The target is a DUF600 family protein from Gammaproteobacteria.

Target sequence: MRTDQEIYNDIGSVLLSIAPENASKVIMRAELSPENDHCKCEFDYINADTGNTDWFSAGAQANGDLFDFLVELRNYFLDNFKSKEKPFWHGCEVTVDVEALKINIEFKYEN

Starting minibinder sequence: NFVERYELKAGDWHITVIISALRGGEKGVNLKAFVERMERYLEDMAEEFNWSEEDRRSVENFLNGLRDAAERLPEDVAITLSISAPL

Predicted complex (target, then binder):
């Protein structure tokens, strides 16, 4: 099993590859089904010229790759941060700062 | 009722843990177990990235804060985990 850093790098690389021209930040909001059989992903970017946030869509391959990486990441966290009762998180908000080459992931836990 | 924020900056990484009271009916995260896992995670990262002595001290201070919280706060809590990493 890979480290979470390697998974972050892969997620970041995909998001950078699909980022609209002039994006300063790319944002993905993902919800992953409990069974790891479905992912709802929404994408926004921040336009470097205007500062506005606009939505965009990814192609089928990018969505599939991101889904696979998010499943892998959740499995990593189940092994390392597992609470005694539930899946660790069900969704996340991922932000890539295009200029700084940094990724931030905020994990959302099921209640 | 409580909300406590713990922040770590080490190397090029930034980690935030927010610990708060559970809302009614929620299943939480066992705080002591989470802190133990965070310790292991950060120790592995410090070794892998060869973090400086200053950064390792920051990690220890962060973990001490979390351990102290685990001694004071309820066993099960709500947690928000944010991880910022370089690409």
């Amino acid at each position: 099993m890979r480290t979470d850093q390697e998974i972050y790098n892969d997620i970041g690389s995909v998001l950078l590859s699909i980022a609209p021209e002039n994006a300063s930040k790319v944002i993905m909001r993902a919800e992953l089904s409990p069974e790891n059989d479905h992912c709802k992903c929404e994408f926004d970017y921040i336009n470097a010229d205007t500062g506005n946030t606009d939505w965009f869509s990814a192609g089928a391959q990018a969505n599939g790759d991101l889904f696979d990486f998010l499943v892998e990441l959740r499995n990593y966290f189940l092994d390392n941060f597992k609470s005694k009762e539930k899946p660790f998180w069900h969704g996340c908000e991922v932000t890539v700062d295009v200029e700084a080459l940094k990724i931030n992931i905020e994990f959302k836990y099921e209640n | 009722n409580f909300v406590e924020r713990y922040e770590l900056k080490a190397g090029d990484w930034h980690i935030t843990v927010i610990i708060s009271a559970l809302r009614g009916g929620e299943k939480g995260v066992n705080l002591k177990a989470f802190v133990e896992r965070m310790e292991r995670y950060l120790e592995d990262m410090a070794e892998e990235f060869n973090w400086s002595e200053e950064d390792r001290r920051s990690v220890e201070n962060f973990l001490n804060g979390l351990r102290d919280a685990a001694e004071r706060l309820p066993e099960d809590v709500a947690i928000t985990l944010s991880i910022s990493a370089p690409l």

All structures and binding effects described here are computed predictions, not measurements.

## Step 1: Two strand serines

The binder variant S82->F + S84->L is predicted to underperform the starting design, which remains the incumbent. Both serines lie in the binder's third strand and hydrogen-bond to target N104. Their replacements are bulkier and lack hydroxyls, but the variant cannot be placed reliably on the target, and neither substitution can be blamed alone.

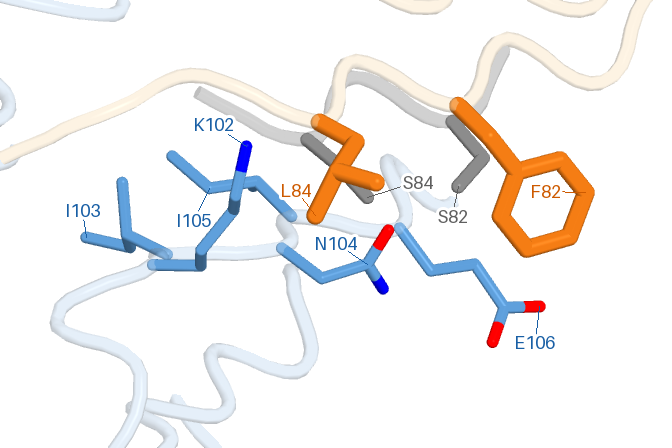
S82->F + S84->L near target N104 and E106, with old side chains gray, new ones orange and target residues blue. These views use one predicted model apiece and draw its polar contacts as dashes; some don't hold up in repeat predictions, and the text doesn't count them.

## Step 2: Arginine at 81

With L81->R, the modelled grip on the target loosens. Binder L81, in the third strand, pairs its backbone with target F107 and rests against that residue. The variant has no dependable pose, though a charge plausibly suits this aromatic surface poorly.

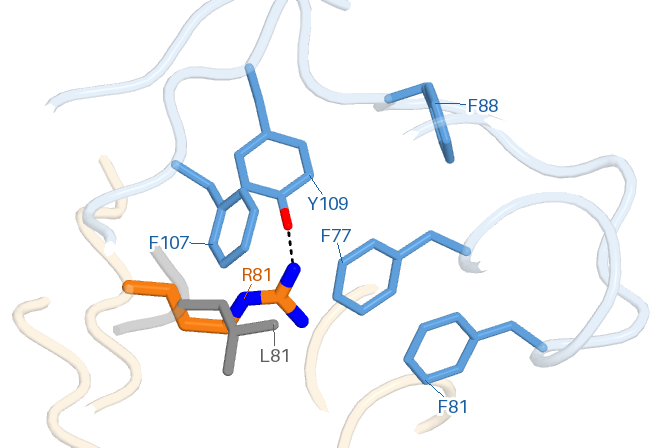
L81->R among target F77, F107 and Y109.

## Step 3: Isoleucine at 81

L81->I yields a looser predicted binder than the incumbent. The pose is again uncertain, leaving the fate of the target F107 contact unknown. Because isoleucine preserves size and hydrophobicity, the position appears to need leucine's shape as well.

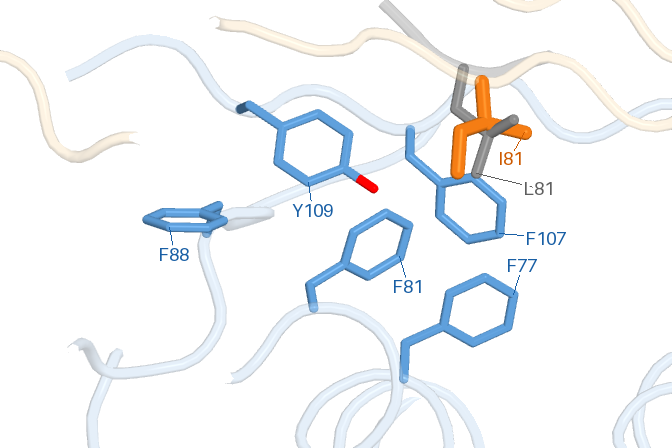
L81->I beside target F107 and Y109.

## Step 4: Methionine at 34

F34->M is predicted to match the incumbent and is not retained. In the binder's first helix, F34 leans on target F88, whereas methionine finds no lasting partner. That contact seems dispensable in this background.

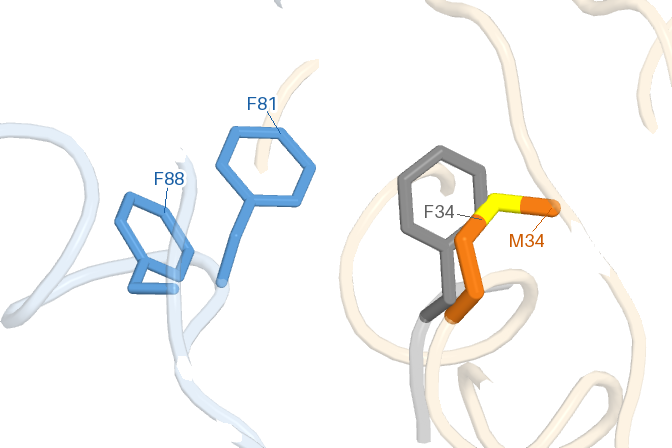
F34->M near target F81 and F88.

## Step 5: Phenylalanine at 83

The computed grip of the I83->F variant loosens. Binder I83 fits against target Y8 and F107 while its backbone pairs with target I105. A ring may crowd this part of the strand, although no trustworthy pose is available to confirm it.

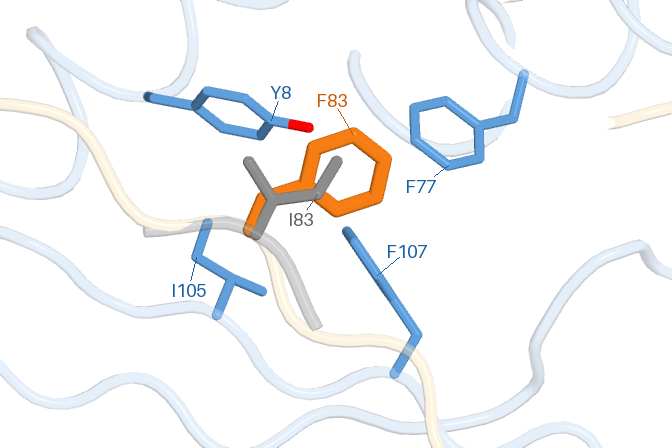
I83->F among target Y8, F77, I105 and F107.

## Step 6: Charge reversal at 23

R23->E yields a binder predicted to equal the incumbent, which stays. Neither side chain at this loop position engages the target steadily. New contacts appear elsewhere, with target K82 and Y8, but bring no net benefit.

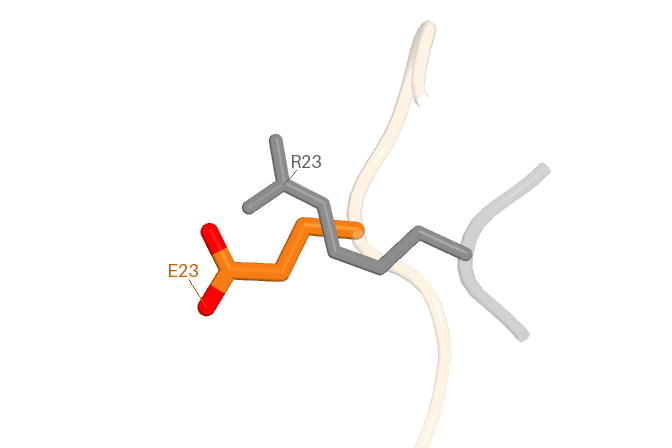
R23->E, with no target residue near enough to be drawn.

## Step 7: Charge reversal at 76

D76->R is predicted to outperform the incumbent by a wide margin and is carried forward. The loop aspartate has no stable partner, whereas arginine forms a salt bridge with target E85. Binder I79 also gains backbone pairing with target Y109, and binder A33 and R37 reach target P87 and Y76, respectively. The charge pair may help seat a broader stretch of the binder.

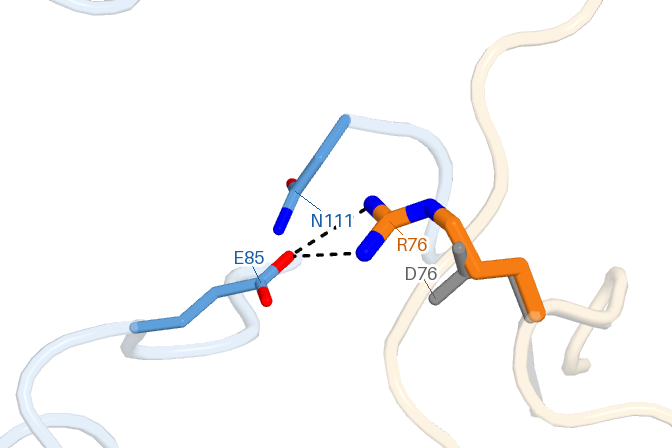
D76->R near target E85 and N111, with the old binder superposed on the new pose.

## Step 8: Charge reversal at 48

With E48->R, the predicted grip tightens, and this variant becomes the incumbent. The first-helix glutamate only grazes target T3. Arginine lies against T3, forms a salt bridge with target D4 and hydrogen-bonds to target Y76. Its reach and positive charge probably both suit this acidic spot.

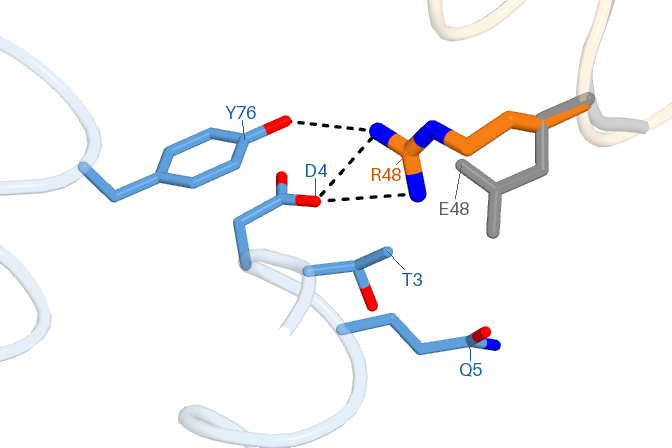
E48->R beside target T3, D4 and Y76.

## Step 9: Smaller residues at 33 and 34

A33->G + F34->V yields a far looser binder in the prediction. In the incumbent, these helix residues touch target P87 and Y109, respectively. Both contacts vanish, as do hydrogen bonds from binder R37 to the backbone of target Y76 and F77. Lost packing and glycine's tendency to destabilize helices could both contribute, but the pair does not separate them.

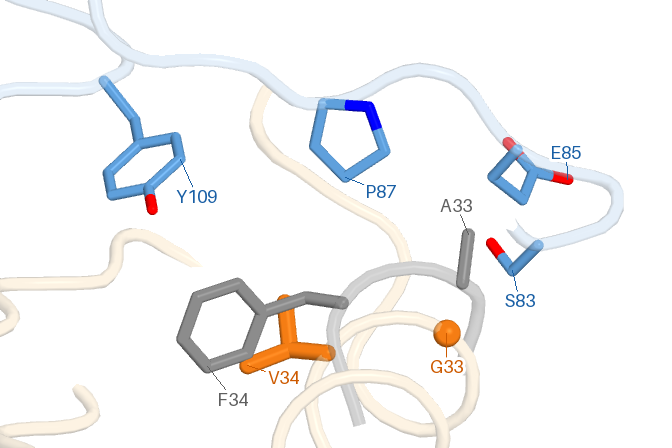
A33->G + F34->V near target E85, P87 and Y109.

## Step 10: Glutamine at 85

A85->Q is predicted to underperform the incumbent. Glutamine keeps the strand's backbone bond to target I103, adds packing against target Y8 and I103, and hydrogen-bonds to target N9. Binder R37 loses a bond to target D79, but the contacts do not clearly explain the decline.

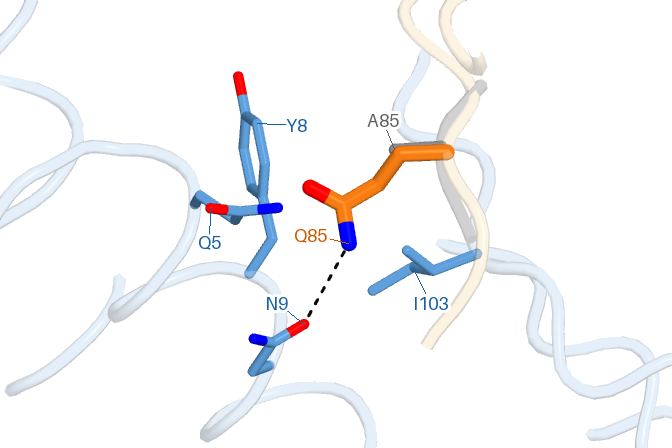
A85->Q among target Y8, N9 and I103.

## Step 11: Positions 20 and 37

The modelled grip of the S20->R + R37->M variant tightens, and both substitutions join the incumbent. In the binder's second strand, arginine replaces an unengaged serine and forms a salt bridge with target E110. In the helix, binder R37 bonds to the backbone of target Y76, F77 and D79 and touches target F77 and F81. Methionine gives up those bonds and settles against target F77 and P87. The gain could reflect the new charge pair, a better nonpolar fit, or both.

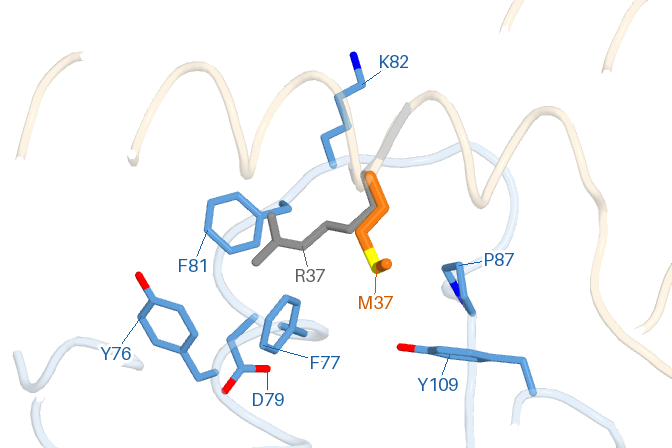
R37->M near target F77, F81 and P87.

## Step 12: Alanine at 40

R40->A yields a binder with predicted affinity similar to the incumbent's and is set aside. Alanine still touches target F81 from the helix but loses arginine's packing and hydrogen bond with target K82. Those interactions apparently add little.

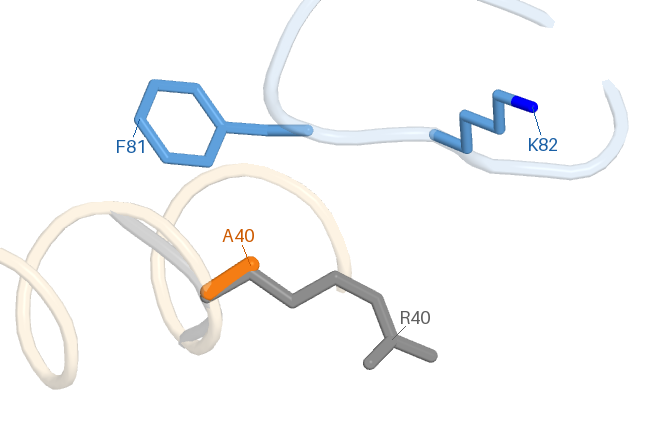
R40->A beside target F81 and K82.

## Step 13: Tryptophan at 41

Y41->W is expected to match the incumbent, so tyrosine stays. Both helix residues hydrogen-bond to target D4 and contact target F77, although tryptophan loses the packing against target D4 and F81. Either aromatic hydrogen-bond donor seems adequate.

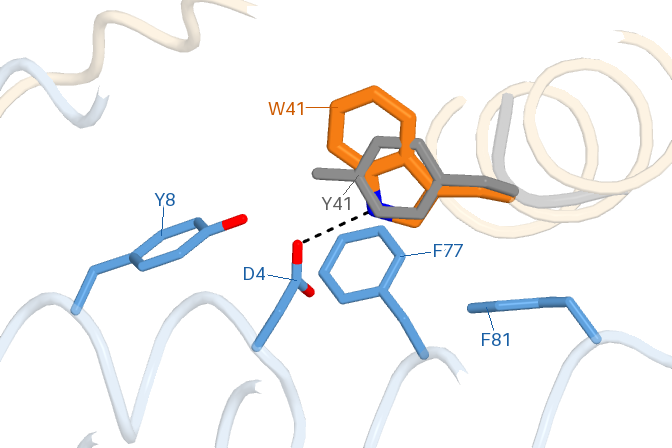
Y41->W among target D4, F77 and F81.

## Step 14: Glycine at 78

With A78->G, the computed grip loosens. Binder A78, in the third strand, sits against target E110, while glycine merely brushes target Y109. Removing the methyl group probably costs packing and may make the strand more flexible.

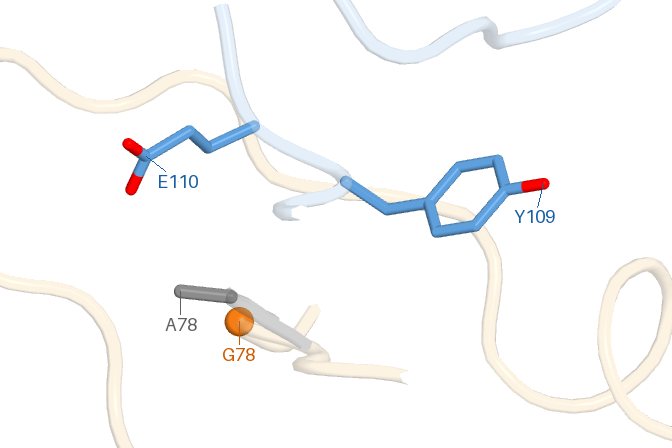
A78->G beside target Y109 and E110.

## Step 15: Glutamate at 33

A33->E yields a looser predicted binder. The helix alanine nestles against target E85, whereas glutamate only skims target F81, S83 and E85. Binder N30 and M37 also lose contact with target E85 and P87, respectively. Added bulk and repulsion from target E85 are plausible causes.

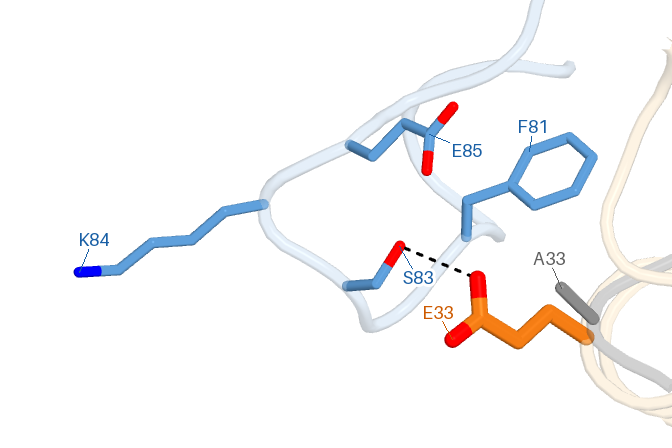
A33->E near target F81, S83 and E85.

## Step 16: Shorter residues at 30 and 36

N30->S + E36->D matches the incumbent in the prediction and is not adopted. The binder's loop contact from position 30 to target E85 fades, and helix position 36 loses its bond to the backbone of target K84. These contacts may be minor, or offset as binder A33 regains target P87.

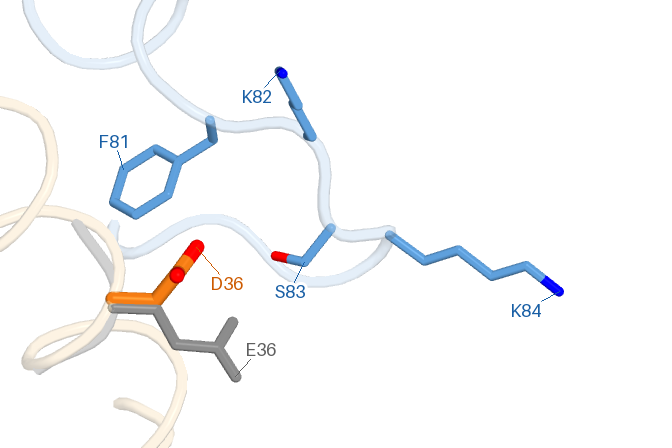
E36->D near target K82, S83 and K84.

## What the target favors

The best design carries S20->R + R37->M + E48->R + D76->R. It has a confidently modelled interface and is predicted to bind far better than the start.

Final sequence: NFVERYELKAGDWHITVIIRALRGGEKGVNLKAFVEMMERYLEDMAERFNWSEEDRRSVENFLNGLRDAAERLPERVAITLSISAPL

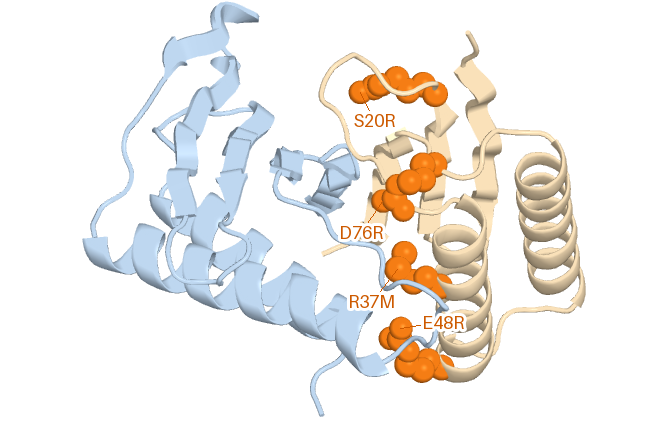
The final complex, with the target pale blue, the binder pale orange and side chains that differ from the start as orange spheres.

The predictions favor a binder whose third strand pairs, backbone to backbone, with target I103, I105, F107 and Y109. Along that binder strand they prefer leucine at 81 and isoleucine at 83 against the target's aromatic residues, alanine at 78 and 85, and serines at 82 and 84, tested only together, beside target N104.

Around this core, they favor arginines that reach target carboxylates. Binder R76, opposite target E85, brings the largest predicted gain, and binder R48, opposite target D4, adds another. Binder R20, opposite target E110, is supported only in combination with nonpolar M37. In the first helix, the predictions favor keeping the A33 and F34 pair, accept tyrosine or tryptophan at 41, and tolerate shorter residues at 36 and 40.

The changes they disfavor in the binder are charge or altered branching at 81, larger side chains at 83 or 85, hydrophobic replacement of both strand serines, glycine at 78, an acid at 33, and trimming 33 and 34 together.